Q: The target is the Abortive infection protein-like C-terminal domain-containing protein from Micrococcales, possibly just one domain of it.

Target sequence: MGNRCVGVLEALSAHVYDPAVHCPPGATVPPVDRTDIRIGAYIDQRLPGKSNEELRGLTKKASALSHKMKHSPKADRTTTGITADAVILLANILRRLEDG

Starting antibody Fv, each chain numbered sequentially: VH: DVQLQESGPSLVKPSQTLSLTCSVTGDSITGFGWSWIRKFPGNRLEYMGYVSFDGDSNYNPSLKSRISITRDTSKNQYYLDLNSVTTEDTATYYCANNRLNYWGQGTLVTVSA VL: DIVLTQSPATLSVTPGNSVSLSCRASQSVDNSLHWYQQKSHESPRLLIKFGKFRESGIPSRFSGSGSGTDFTLSINSVETEDFGMYFCQQKYDSNRTFGGGTKLEIK

Modelled complex:
Amino acid sequence: MGNRCVGVLEALSAHVYDPAVHCPPGATVPPVDRTDIRIGAYIDQRLPGKSNEELRGLTKKASALSHKMKHSPKADRTTTGITADAVILLANILRRLEDG
Amino acid sequence: DVQLQESGPSLVKPSQTLSLTCSVTGDSITGFGWSWIRKFPGNRLEYMGYVSFDGDSNYNPSLKSRISITRDTSKNQYYLDLNSVTTEDTATYYCANNRLNYWGQGTLVTVSA
Amino acid sequence: DIVLTQSPATLSVTPGNSVSLSCRASQSVDNSLHWYQQKSHESPRLLIKFGKFRESGIPSRFSGSGSGTDFTLSINSVETEDFGMYFCQQKYDSNRTFGGGTKLEIK
């Protein structure tokens, strides 16, 4: 379960993250396994401002929960299921932002 | 790596339905959005609409109920149907991904009696 | 709907000179404004995304600026391969629209 979440997170990061857009000039491009930073930078660019605060926060928390599974202590079935649902939510949010 | 190719008739009579296919290779169409765009004589571009990553569609209001954009994920294709065409629908039709960074070559469709 | 007005309609330039093309939106599109080049008998090519970022493979003589309602595409030292049509396009709302285009032609 944790390895599948890692693969999805890295695929989502690779799909939406563009260093030319999301990495400030002079900054180091985040490593591919820092999907939380990459997705966060994408969300900051696509959902700026106070009016998007809740959606931006939701997306970042979903990313953080999914990233935590990467280092998986054993989780019970309920927590694992909720984390998988969070990855699905994150994927759908990002795809809707990519559609426009 | 993603490649798009339009196919369909080059000549359509007024009042008929214009039907085009976009064949996508190099990646699955599932999980991505796909667009149709046309260019009129005189170099004006019109965004016609798209099918979303989840299969829902969104259309240019000027085309109202005479446009349909659908997909068949098993064939890795998506489609344009434009009903009740007139000579004003003569254009080069392009398929493209929703980011509009991958485009087909375009196909000229002439609407003429 | 969001109307994009491009000016000038035609711009004649001698190669080596620099030009600026304007795109104005009828309402704010934030940074969701993109620039395309289309040469005769070719498909449109993405040049600039989100108002200012060059697409991969686009020469550095192309640059974009602006946000909100006023956007500019600049071409420093125009080359002969740059002649053709230039379109702006917004993706701020689902009814995505193109500008009317600017034709860049040799003087």
């Amino acid at each position: 379960m944790g390895n599948r979440c890692v693969g999805v997170l890295e695929a989502l990061s690779a799909h939406v993250y563009d260093p030319a857009v999301h990495c400030p000039p002079g900054a180091t491009v985040p490593p591919v396994d820092r999907t939380d930073i990459r997705i966060g930078a994408y969300i900051d660019q696509r959902l700026p401002g106070k009016s998007n605060e809740e959606l931006r926060g939701l997306t970042k928390k979903a990313s953080a929960l999914s990233h935590k599974m990467k280092h998986s202590p054993k989780a019970d079935r309920t927590t694992t299921g909720i984390t998988a649902d969070a990855v699905i939510l994150l994927a759908n949010i990002l795809r809707r932002l990519e559609d426009g | 790596d993603v490649q798009l190719q339009e196919s369909g008739p080059s000549l359509v009579k007024p009042s008929q339905t214009l039907s085009l296919t976009c064949s996508v290779t190099g990646d699955s169409i599932t999980g991505f959005g796909w667009s149709w765009i046309r260019k009129f004589p005189g170099n004006r571009l019109e965004y016609m609409g798209y099918v979303s990553f989840d299969g829902d569609s969104n259309y240019n209001p000027s085309l109202k109920s005479r446009i349909s954009i659908t997909r068949d994920t098993s064939k890795n294709q998506y489609y344009l149907d434009l009903n009740s065409v007139t000579t004003e629908d003569t254009a080069t039709y392009y398929c493209a991904n929703n980011r509009l960074n991958y485009w087909g070559q375009g196909t000229l469709v002439t609407v003429s009696a | 709907d969001i109307v994009l007005t491009q000016s000038p309609a035609t711009l004649s330039v001698t190669p080596g000179n620099s030009v600026s093309l304007s795109c104005r939106a009828s309402q704010s599109v934030d940074n969701s404004l993109h620039w395309y080049q289309q040469k005769s008998h070719e498909s449109p090519r993405l040049l600039i995304k989100f108002g200012k970022f060059r697409e991969s493979g686009i020469p550095s003589r192309f640059s974009g600026s602006g946000s909100g309602t006023d956007f500019t595409l600049s071409i420093n030292s125009v080359e002969t391969e740059d002649f053709g049509m230039y379109f702006c396009q917004q993706k701020y709302d689902s009814n995505r629209t193109f500008g009317g285009g600017t034709k860049l032609e040799i003087k």

A: The structures and binding effects here are model predictions, and experiments might show something different.

Q: What does heavy-chain tyrosine 50 to phenylalanine do?

A: Essentially no change is predicted, so the template, the best design so far, stays. With or without its hydroxyl, this CDR-H2 ring only grazes target Asp99.

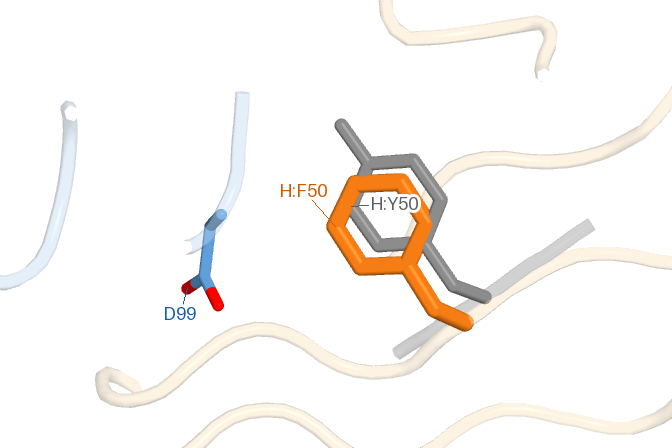
Heavy-chain tyrosine 50 to phenylalanine beside target Asp99, with the old side chain gray, the new one orange and target residues blue. Throughout, dashed lines are the polar contacts of just the one model drawn; the text goes by what most predictions agree on, which may be fewer bonds.

Q: And heavy-chain asparagine 98 to tyrosine?

A: That is expected to hurt badly. Asn98 in CDR-H3 hydrogen-bonds to target Asp99, and the variant cannot be placed reliably. A bulky ring probably cannot substitute for the small amide.

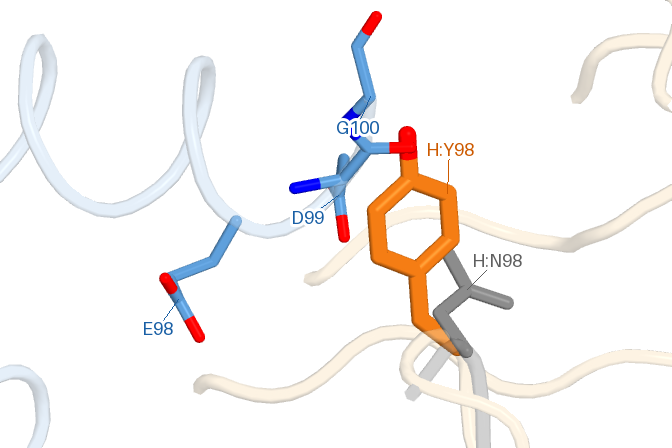
Heavy-chain asparagine 98 to tyrosine, overlaid on the template's pose, with target Glu98, Asp99 and Gly100.

Q: Light-chain phenylalanine 53 to methionine?

A: A large predicted loss. This CDR-L2 ring rests against target Ala20 and Val21. With methionine the binding arrangement is uncertain, hinting that being hydrophobic is not enough here.

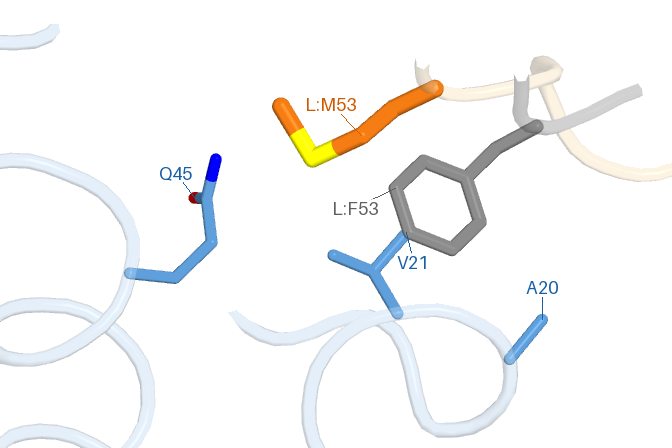
Light-chain phenylalanine 53 to methionine near target Ala20, Val21 and Gln45.

Q: The next step pairs heavy-chain phenylalanine 53 to tyrosine with light-chain phenylalanine 50 to threonine.

A: Together they are expected to hurt greatly. Heavy-chain Phe53 lies against target Arg95 and Arg96, its backbone bonding to Asp99, while light-chain Phe50 covers target Val21 and Arg46. No dependable pose emerges, and either mutation could be responsible.

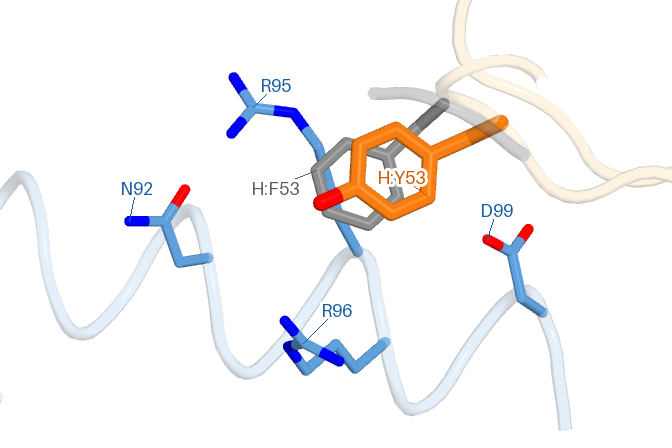
Heavy-chain phenylalanine 53 to tyrosine near target Arg95, Arg96 and Asp99.

Q: What about heavy-chain aspartate 54 to leucine?

A: A predicted loss. Asp54 in CDR-H2 forms a salt bridge with target Arg96, which leucine cannot make. That may matter in this template, though the variant's placement is doubtful.

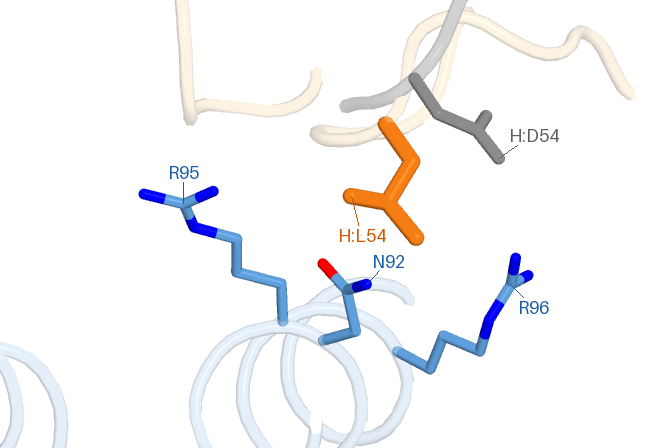
Heavy-chain aspartate 54 to leucine, overlaid on the template's pose, near target Arg95 and Arg96.

Q: Light-chain lysine 49 to valine, with light-chain phenylalanine 53 to tyrosine?

A: The pair brings a large predicted loss. Valine cannot keep the framework lysine's salt bridge to target Asp18, and tyrosine adds a hydroxyl to the ring facing target Ala20 and Val21. The pose is unreliable and the two effects are inseparable.

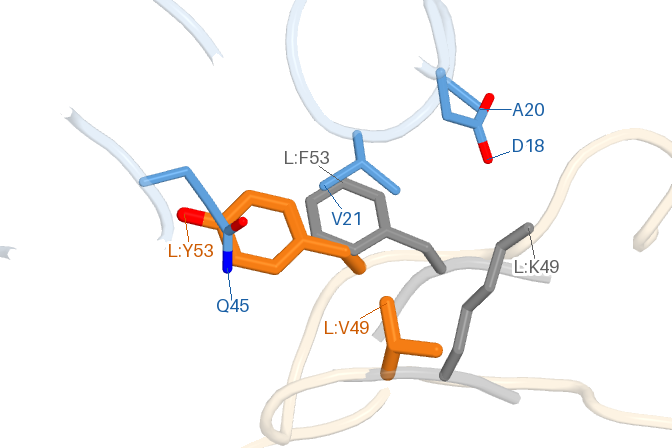
Light-chain lysine 49 to valine and phenylalanine 53 to tyrosine, with target Asp18, Ala20 and Val21.

Q: How does light-chain lysine 91 to isoleucine fare?

A: It is expected to hurt severely, with no clear pose. Lys91 in CDR-L3 only brushes target Glu98 and Gly100, so contacts explain little. Its positive charge may suit that acidic stretch.

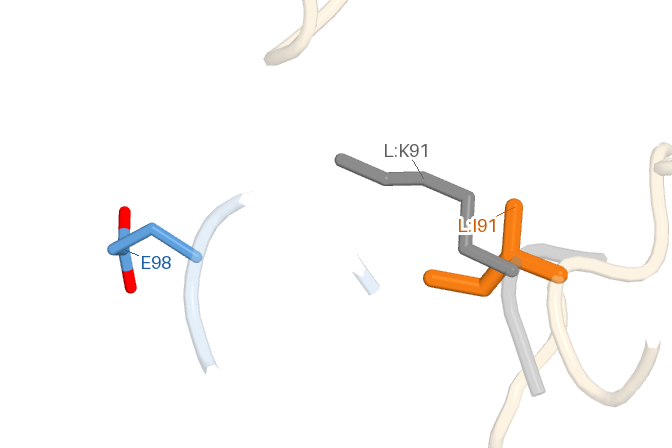
Light-chain lysine 91 to isoleucine, overlaid on the template's pose, beside target Glu98.

Q: Heavy-chain glycine 33 to glutamine, plus light-chain phenylalanine 50 to leucine?

A: This step is a predicted loss. Glutamine adds bulk where CDR-H1 skims target Asp99, and leucine removes the ring against target Val21 and Arg46. Either could contribute, and the new contacts are uncertain.

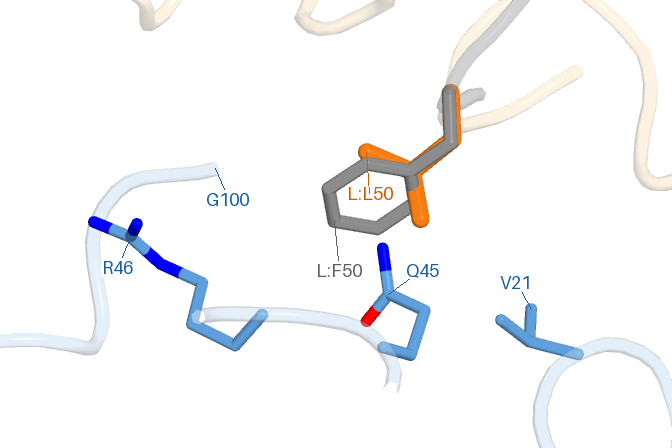
Light-chain phenylalanine 50 to leucine near target Val21, Gln45 and Arg46.

Q: And heavy-chain glycine 31 to tyrosine?

A: A large predicted gain, and this becomes the template. Glycine hardly reaches target Arg95. Tyrosine settles against target Val8, Ala11, Leu12 and His15, while its backbone hydrogen-bonds to Arg95. Nearby, heavy-chain Asp27 gains packing and a hydrogen bond with target His15, and the heavy-chain Thr30 backbone bonds to target Arg95. The ring probably covers an unused, largely hydrophobic helical surface and steadies CDR-H1.

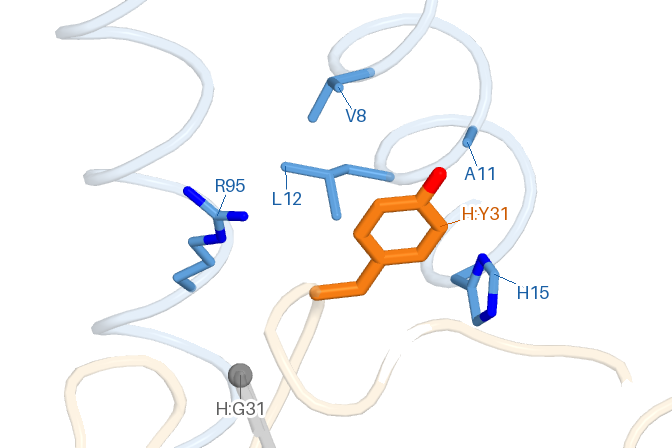
Heavy-chain glycine 31 to tyrosine with target Val8, Ala11, Leu12, His15 and Arg95.

Q: What about heavy-chain glycine 33 to threonine?

A: It is expected to hurt considerably, so glycine stays. In this template, the Gly33 backbone hydrogen-bonds to target Asp99. Threonine keeps that bond and adds another, plus packing, but heavy-chain Tyr50 and Phe53 lose their hydrogen bonds to the same aspartate. A side chain here seems to disrupt its neighbors, which would fit the glutamine variant too.

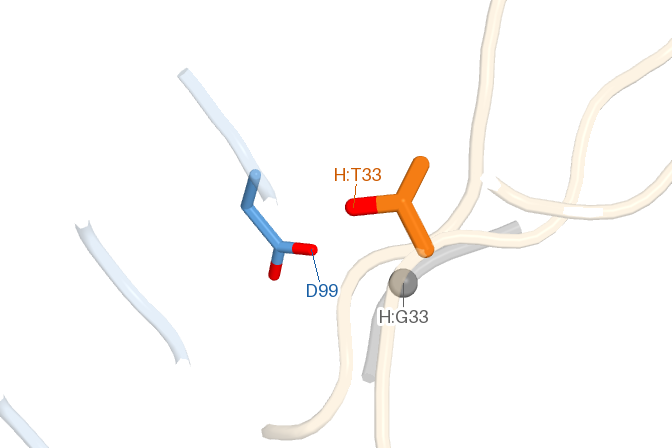
Heavy-chain glycine 33 to threonine beside target Asp99.

Q: Light-chain arginine 54 to phenylalanine?

A: The prediction is about level, and the mutation is not kept. Arginine has no consistent target contact, and phenylalanine just skims target Ala20. Light-chain Lys49 and Phe50 lose packing on target Val21 and Arg46, respectively, with little net effect.

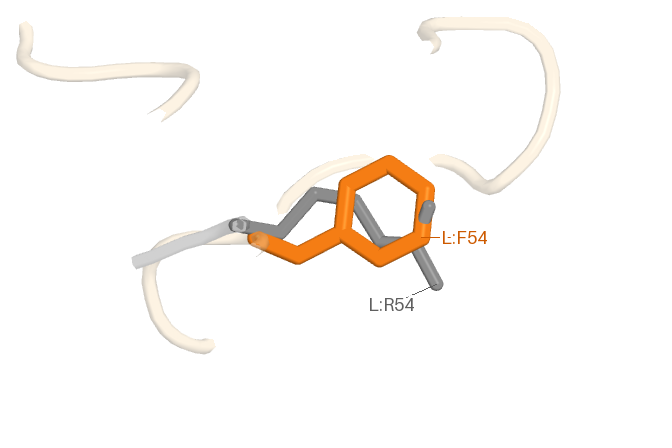
Light-chain arginine 54 to phenylalanine, with no target residue close enough to draw.

Q: Heavy-chain serine 52 to arginine?

A: That is expected to help, and it joins the template. Serine now makes only marginal contact with target Asp99, whereas arginine lies against it and hydrogen-bonds to the backbone of target Gly100. This reach apparently outweighs a like charge near target Arg96 and several lost contacts, including heavy-chain Asp54's salt bridge. That bridge therefore looks dispensable here.

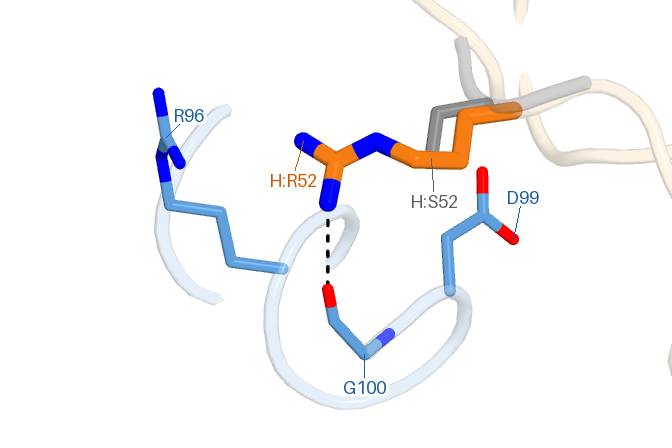
Heavy-chain serine 52 to arginine with target Arg96, Asp99 and Gly100.

Q: Then heavy-chain arginine 52 to asparagine?

A: A predicted loss, so arginine remains. Asparagine still touches target Asp99 and avoids the like charge, but misses the Gly100 bond. Light-chain Lys91 and Arg96 gain hydrogen bonds to the target backbone, while light-chain Lys49 and Phe50 lose their packing on target Val21. Like serine, asparagine may simply be too short.

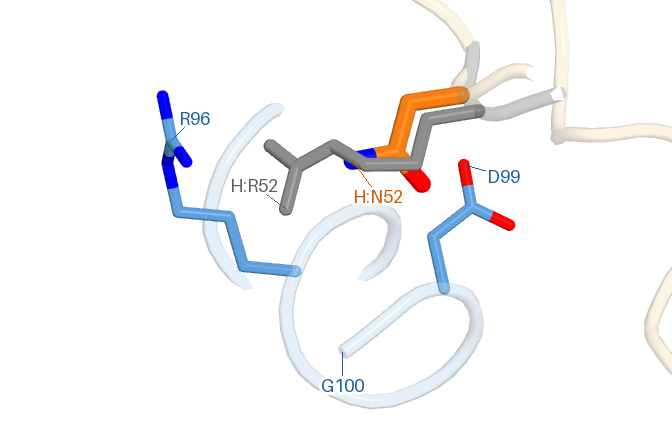
Heavy-chain arginine 52 to asparagine with target Arg96, Asp99 and Gly100.

Q: And heavy-chain arginine 52 to asparagine together with heavy-chain arginine 99 to tyrosine?

A: A large predicted loss, with no trustworthy pose. Arg99 in CDR-H3 hydrogen-bonds to the backbone of target His15 and Val16 and forms a salt bridge with Glu98. Since asparagine alone costs less, replacing Arg99 probably adds to the damage.

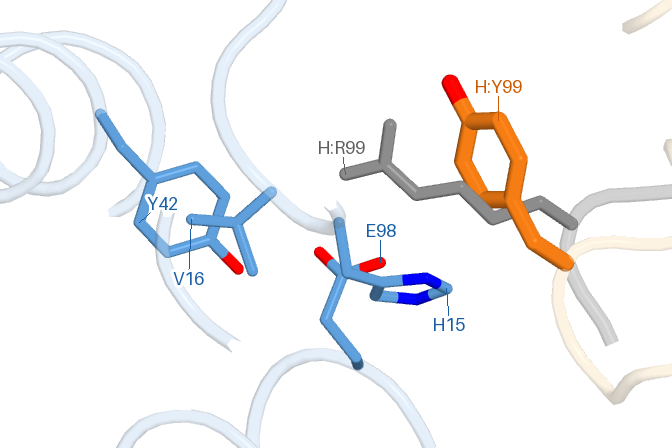
Heavy-chain arginine 99 to tyrosine near target His15, Val16 and Glu98.

Q: Light-chain glutamate 55 to methionine, with light-chain aspartate 93 to serine?

A: The pair is expected to help, and both are kept. Glu55 holds a negative charge near target Asp18, while neutral methionine lightly touches Asp18, Ala20 and Val21. Position 93 has no consistent contact either way. Elsewhere packing shifts, with heavy-chain Phe32 gaining target Leu94 and heavy-chain Arg99 leaving target Val16. Relieved repulsion is a plausible reason, but neither mutation is tested alone.

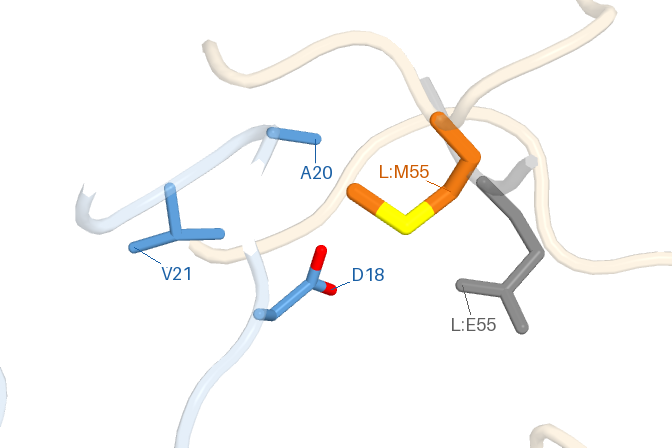
Light-chain glutamate 55 to methionine with target Asp18, Ala20 and Val21.

Q: Which design is best overall?

A: This last template, carrying heavy-chain Tyr31 and Arg52 and light-chain Met55 and Ser93. It is a large predicted gain over the start, with a confidently modelled interface.

Final sequences: VH: DVQLQESGPSLVKPSQTLSLTCSVTGDSITYFGWSWIRKFPGNRLEYMGYVRFDGDSNYNPSLKSRISITRDTSKNQYYLDLNSVTTEDTATYYCANNRLNYWGQGTLVTVSA VL: DIVLTQSPATLSVTPGNSVSLSCRASQSVDNSLHWYQQKSHESPRLLIKFGKFRMSGIPSRFSGSGSGTDFTLSINSVETEDFGMYFCQQKYSSNRTFGGGTKLEIK

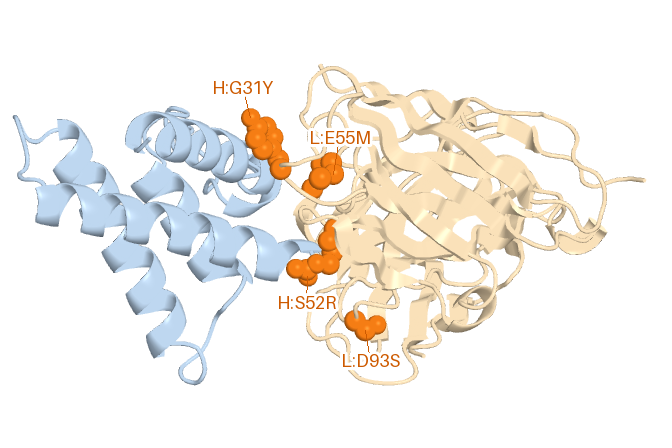
The final complex, target pale blue and binder pale orange, with side chains that differ from the start as orange spheres.

Q: What does this target want from a binder?

A: The predictions favor aromatic rings at heavy-chain 31 and 32, against the helical surface around target Leu12, His15 and Arg95. Around target Glu98, Asp99 and Gly100, they favor hydrogen-bond donors and positive charge: heavy-chain Asn98, the long heavy-chain Arg52 and light-chain Lys91, which ends up salt-bridged to Glu98. Heavy-chain Gly33, Tyr50 and Phe53 complete the bonds to Asp99, and heavy-chain Arg99 holds the backbone of target His15.

At target Asp18 and Val21, they favor light-chain Phe53 and, on evidence from paired mutations only, light-chain Lys49, Phe50 and a neutral residue at 55.

They argue against bulk at heavy-chain 33 or 98, a short side chain at heavy-chain 52, hydrophobic replacements for heavy-chain Asp54 or light-chain Lys91, and probably negative charge beside target Asp18.